# Tuning a helical minibinder against a YceI family protein

The target is a YceI family protein from Cytophagales: MKLKETIFTILMLLMFLGTQAQDSKFFTKDSYAKFYSEAPLENIEAHNEQVQSIIDIAKNDVVISMPITGFTFEKSLMQEHFNENYMESDKFPKAEFQGVYTSATPIDMSKNTTYEVMVKGNLTIHGVTKSISTKGYIKVENNTLIATTTFFVKVADYKIEIPRISFKNIAEEVEVSVELKYQPFKS

The starting design is a 65-residue, three-helix minibinder: MSKEERQEKALKLMKEVKEFLKEKGLGDYLPIFILYALSQLKDNGFFDDDEEYEEFKKRAEKLLD

The binder's second helix lies across target strands carrying K25, Q52, S53, I54 and V63. Its first helix meets the target's hydrophobic N-terminal helix, and its third reaches target E96 and Q98.

Every structure here is a model, and every effect on binding comes from calculation rather than experiment. Each mutant is built on, and compared with, the best design so far, called the template.

## 1. Y36Q + N44Q

Both changes lie in helix 2. Binder Y36 rests against target K25, I54 and V63, while N44 has no steady partner.

Computed binding falls sharply, and the template stays. The mutant cannot be placed reliably on the target. Glutamine probably covers the nonpolar I54 and V63 less well than a ring, although N44Q may contribute.

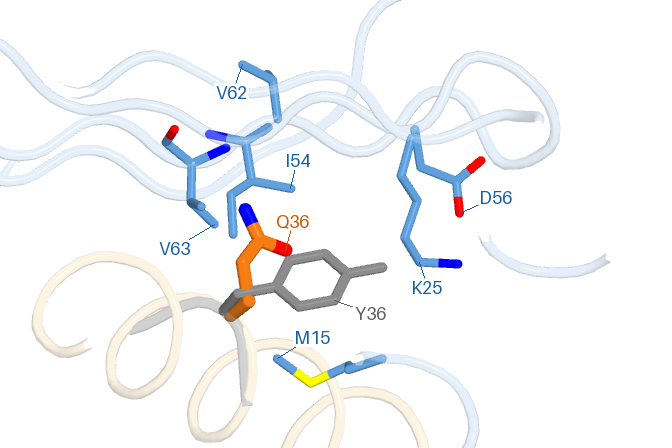
Y36Q, overlaid on the template's pose near target K25, I54 and V63, with the old side chain gray, the new one orange and target residues blue. Here and below, any dashes link polar atoms that lie close in one sampled model; the text goes by what most predictions agree on, which may be fewer bonds.

## 2. F20E + F46M

Binder F20, in helix 1, leans on target L17. F46, in a loop, only grazes target E5.

The modelled interaction gets stronger, and this mutant becomes the template. The binder shifts: E20 just brushes target L17, M46 meets target T6, and binder F33 adds target F27, while binder L13 leaves target T9. The ring at position 20 seems dispensable, and the gain may come from the new seating as much as from either side chain.

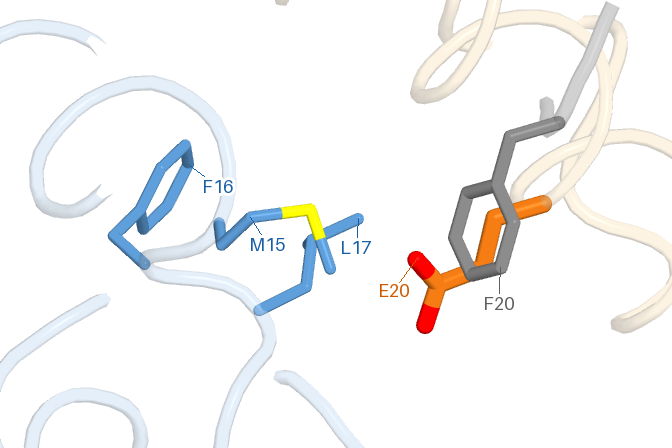
F20E beside target M15, F16 and L17.

## 3. R6V + L13P + I32R + N44D

Binder R6 and N44 have no regular partners, and L13, in helix 1, touches target I10. I32, in helix 2, lies against target Q52, S53, I54, V63 and I64 and makes a backbone hydrogen bond to Q52.

The set is predicted to be severely damaging and is dropped. No dependable complex emerges. Proline may break helix 1, and arginine brings a long, charged chain into a closely fitted site, but their effects cannot be separated.

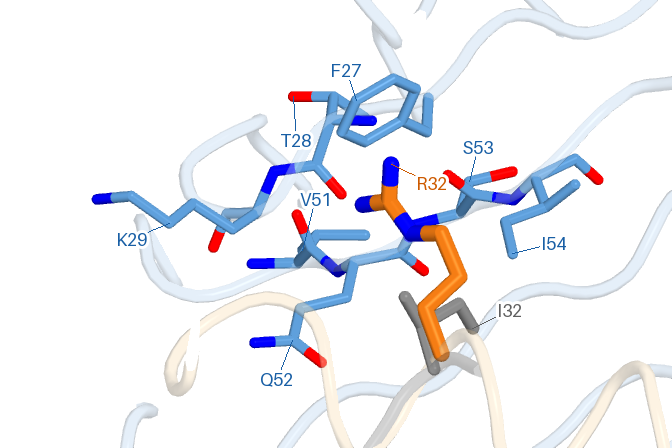
I32R, overlaid on the template's pose near target Q52, S53 and I54.

## 4. Y29L + K57E

Binder Y29, early in helix 2, contacts target F27, T28 and K29. K57, in helix 3, forms a salt bridge with target E96.

Computed binding goes down, so the template is unchanged. L29 reaches only target F27, a contact that binder F33 now loses, and E57 puts a negative charge beside target E96. Turning attraction into repulsion is a likely cost, though the reduced packing may also matter.

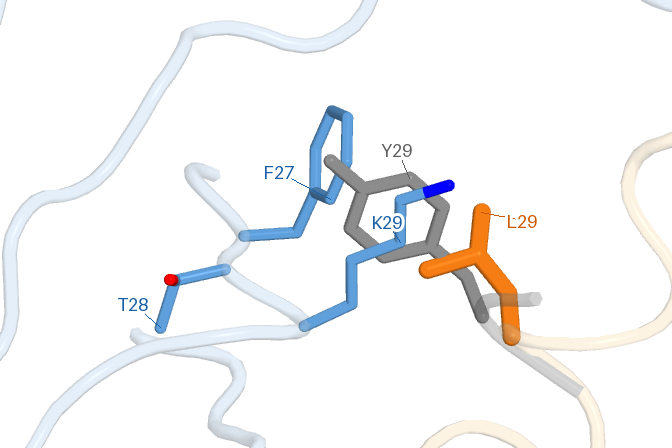
Y29L beside target F27, T28 and K29.

## 5. F33P + S39E + K42L + K57M

In helix 2, binder F33 sits among target F16, L17, F27, I54 and F185, S39 touches target Q98, and K42 grazes target N122. Binder K57 pairs with target E96.

The modelled interface deteriorates greatly, and none of these changes is kept. The binder's position becomes uncertain. Proline probably distorts the main binding helix, and methionine cannot replace the salt bridge.

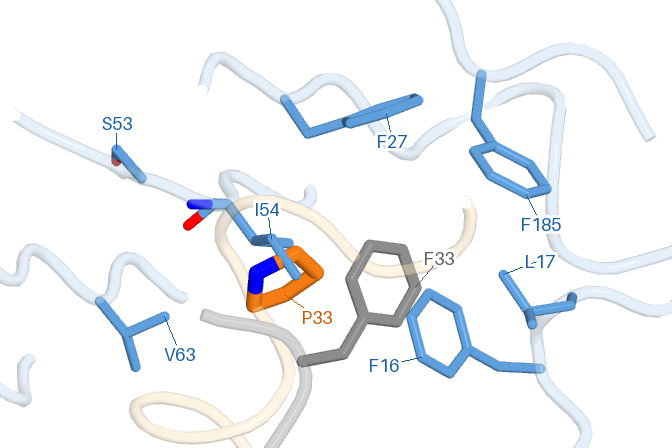
F33P, overlaid on the template's pose among target F16, L17, F27, I54 and F185.

## 6. M14T + I32H

Binder M14, in helix 1, makes no lasting target contact. I32 fits against the target strand running from Q52 to I54.

This pair is expected to reduce affinity greatly and is set aside. The model finds no convincing placement. Like arginine, histidine may be too bulky and polar for position 32, though threonine could also destabilize helix 1.

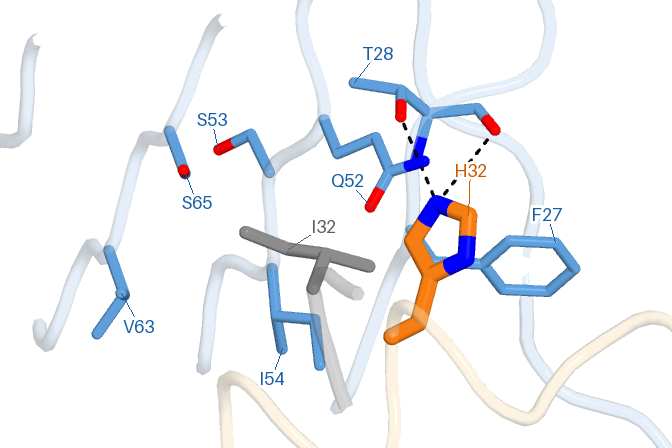
I32H beside target Q52, S53, I54 and V63.

## 7. K9W + Y53S

Binder K9, in helix 1, touches target I7. Y53, in helix 3, forms a hydrogen bond with target Q98.

The modelled interaction gets much weaker, and the template stands. The binder moves, leaving both new residues without steady partners. Serine is presumably too short to reach target Q98, while tryptophan's extra surface goes unused.

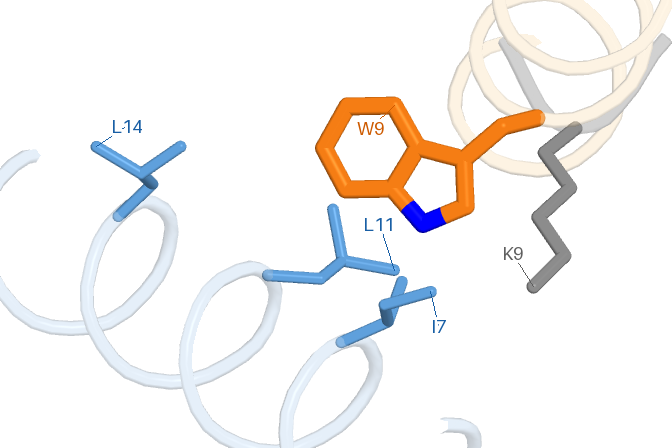
K9W near target I7, L11 and L14.

## 8. F33W + Y36W

Both rings belong to helix 2. Binder F33 contacts target F16, L17, F27, I54 and F185, and Y36 covers target K25, I54 and V63.

Enlarging them is predicted to be damaging, so neither change is kept. In a shifted complex, W36 retains the tyrosine's partners, but W33 exchanges its neighbours for target M15. This suggests that extra bulk is harder to accommodate at position 33.

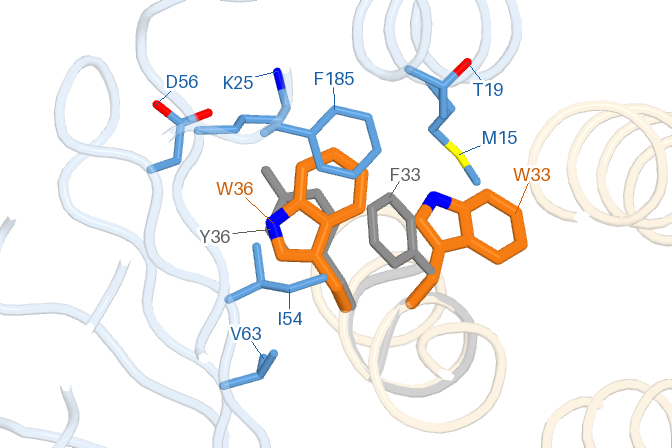
F33W + Y36W with target M15, K25, I54, V63 and F185.

## 9. M1N + K24E + Y36E + K42F

Binder M1 has no steady partner, while K24 and K42 lightly touch target L17 and N122, respectively. Y36 lies over target K25, I54 and V63.

Computed binding drops steeply, and the template is retained. No trustworthy arrangement is found. Y36E is the leading suspect: glutamate might pair with target K25, but like glutamine it is a poor cover for I54 and V63.

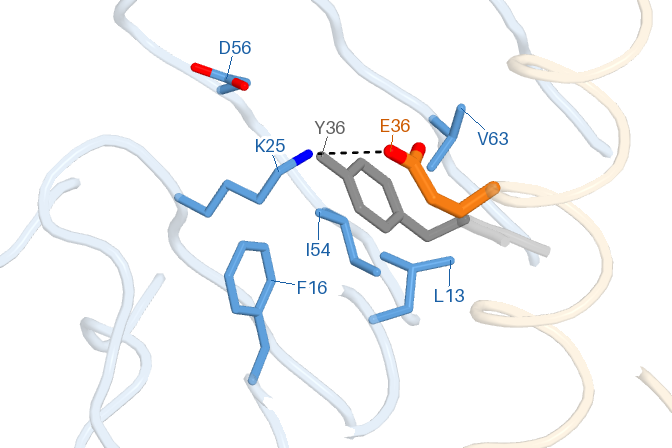
Y36E near target K25, I54, D56 and V63.

## 10. Q40M + K57N

Binder Q40, in helix 2, donates a hydrogen bond to target D61. Binder K57 forms the salt bridge with target E96.

A large loss of affinity is expected, and the mutant is discarded. Its docking is unresolved. Methionine cannot donate that hydrogen bond and asparagine has no charge, so either loss, or both, could explain the result.

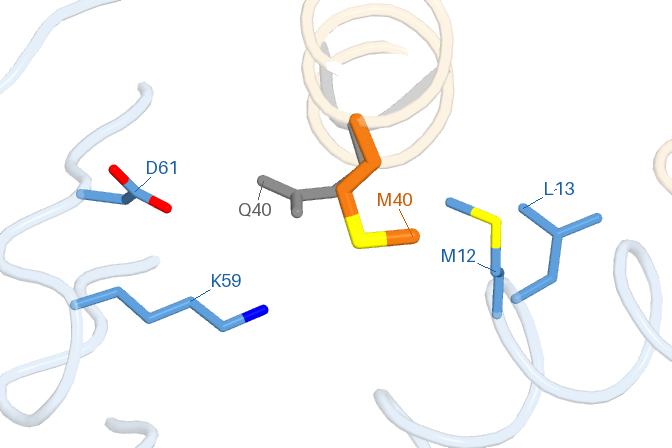
Q40M near target K59 and D61.

## 11. K9M + Y29V + I32V + E61D

Binder K9 touches target I7, Y29 spans target F27 to K29, and I32 contacts target Q52 to I54, V63 and I64. Binder E61, in helix 3, pairs with target K94 but lies near the like charge of E96.

The modelled interface improves, making this the new template. M9 meets target I10, V29 keeps target K29, and V32 keeps target Q52, S53 and I54. Binder D61 preserves both charge relationships, while binder K57 now lies near the positive target K94.

Smaller nonpolar residues may seat helix 2 more comfortably, and methionine suits the hydrophobic target helix. No single change can be credited, but tyrosine is evidently not essential at position 29.

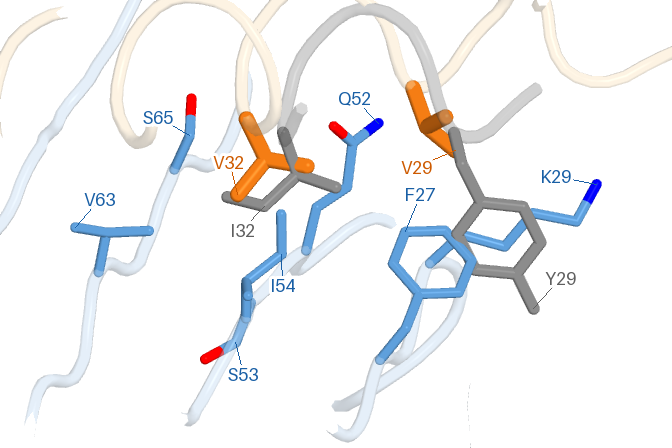
Y29V + I32V beside target K29, Q52, S53 and I54.

## 12. M1Y + F33L

Binder M1 now touches target L3, and F33 contacts target F16, L17 and I54.

The pair is predicted to be tolerated, with no clear gain, so the template stays. The complex shifts, Y1 finds no regular partner, and L33 meets target I10. Binder M9 and A10 gain target F16, binder L13 trades target I10 for target L13, and binder L21 leaves target L17. These gains and losses may roughly cancel.

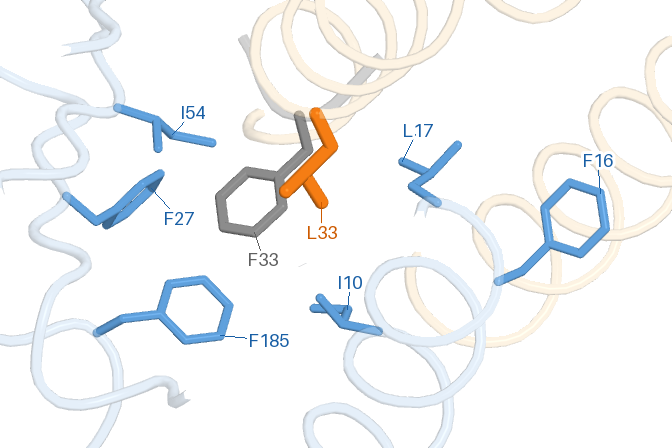
F33L among target I10, F16, L17 and I54.

## 13. V32T + L35K

Binder V32 lies against target Q52, S53 and I54. One helical turn away, L35 contacts target V63, E96 and Q98.

The modelled interaction weakens drastically, and both changes are dropped. The mutant has no well-defined position on the target. Threonine is shaped like valine but carries a hydroxyl, and lysine brings charge to target V63 even if it could reach E96. Together they probably make this face too polar.

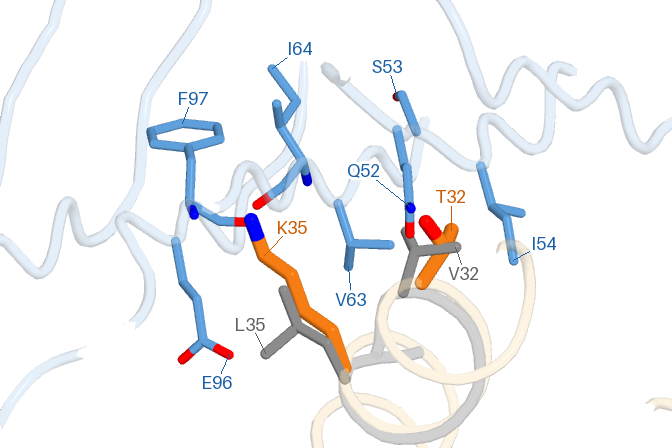
V32T + L35K, overlaid on the template's pose near target Q52, I54, V63 and E96.

## 14. E16A + F33L

Binder E16, in helix 1, skims target L14. F33 contacts target F16, L17 and I54.

Computed binding goes up, and this mutant becomes the template. After a shift, A16 only brushes target T9 and L33 only brushes target I54. Binder V17 gains target I10, which binder L13 loses, and binder L21 leaves target L17.

F33L gave no net gain alongside M1Y, so its companion change seems to matter. Alanine favors helices and removes a charge near a hydrophobic surface, but the contacts alone do not explain the improvement.

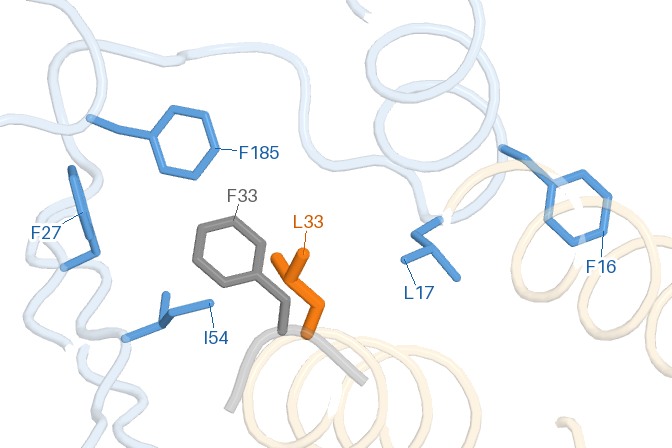
F33L with target F16, L17, F27 and I54.

## 15. R6N + L13K + A16G + E20R

All these changes lie in helix 1. Binder R6 touches target F16, binder L13 contacts target M12, L13 and F16, and binder A16 and E20 graze target T9.

Computed binding is essentially unchanged, and the template stays. N6 brushes target F16, K13 keeps F16, G16 has no steady partner, and R20 meets target L13. Binder M14, P31 and L33 gain target L14, K94 and I7, respectively, while binder S39 loses a hydrogen bond to target Q98. Helix 1 appears able to trade contacts at little cost.

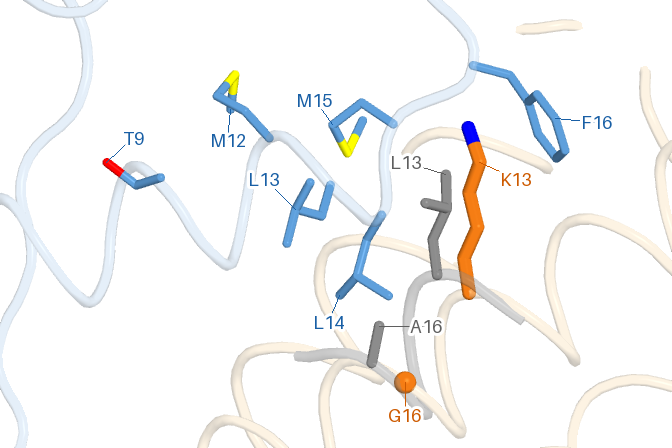
L13K + A16G beside target T9, M12, L13 and F16.

## The final design

The best design overall is mutant 14: MSKEERQEMALKLMKAVKEELKEKGLGDVLPVLILYALSQLKDNGMFDDDEEYEEFKKRADKLLD

It carries K9M + E16A + F20E + Y29V + I32V + F33L + F46M + E61D. Its interface is modelled with confidence, and its predicted binding is far stronger than that of the starting design.

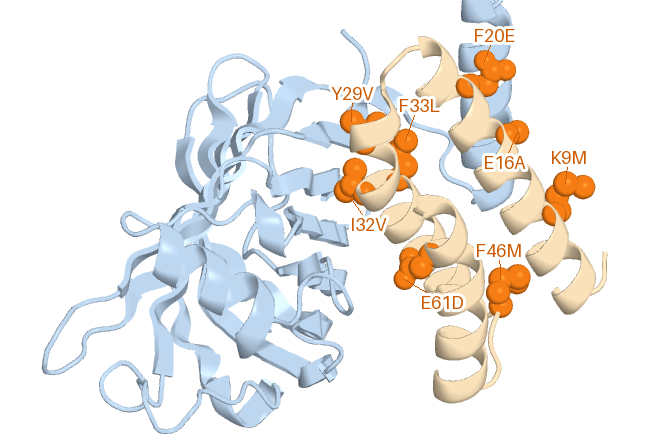
The final complex, with the target pale blue, the binder pale orange and side chains that differ from the start as orange spheres.

## What this target wants from a binder

Because changes came in groups, these preferences are inferences. The predictions favor a helix 2 with a compact nonpolar residue at 32 against target Q52 to I54, leucine at 35 beside target V63, and an aromatic ring at 36 over target K25, I54 and V63. Valine at 29 and leucine at 33 are accommodated.

Around this core, they favor keeping the polar pairs: binder Q40 with target K59 and D61, binder S39 and Y53 with target Q98, binder K57 with target E96, and an acidic binder residue 61 with target K94. Helix 1 is more adaptable, with M9, A10, L13 and V17 offering nonpolar surface to the target helix from T9 to F16.

The predictions argue against proline within the binding helices, polar or charged replacements at 32, 35 and 36, tryptophan at 9 or 33, and loss of the positive charge at 57.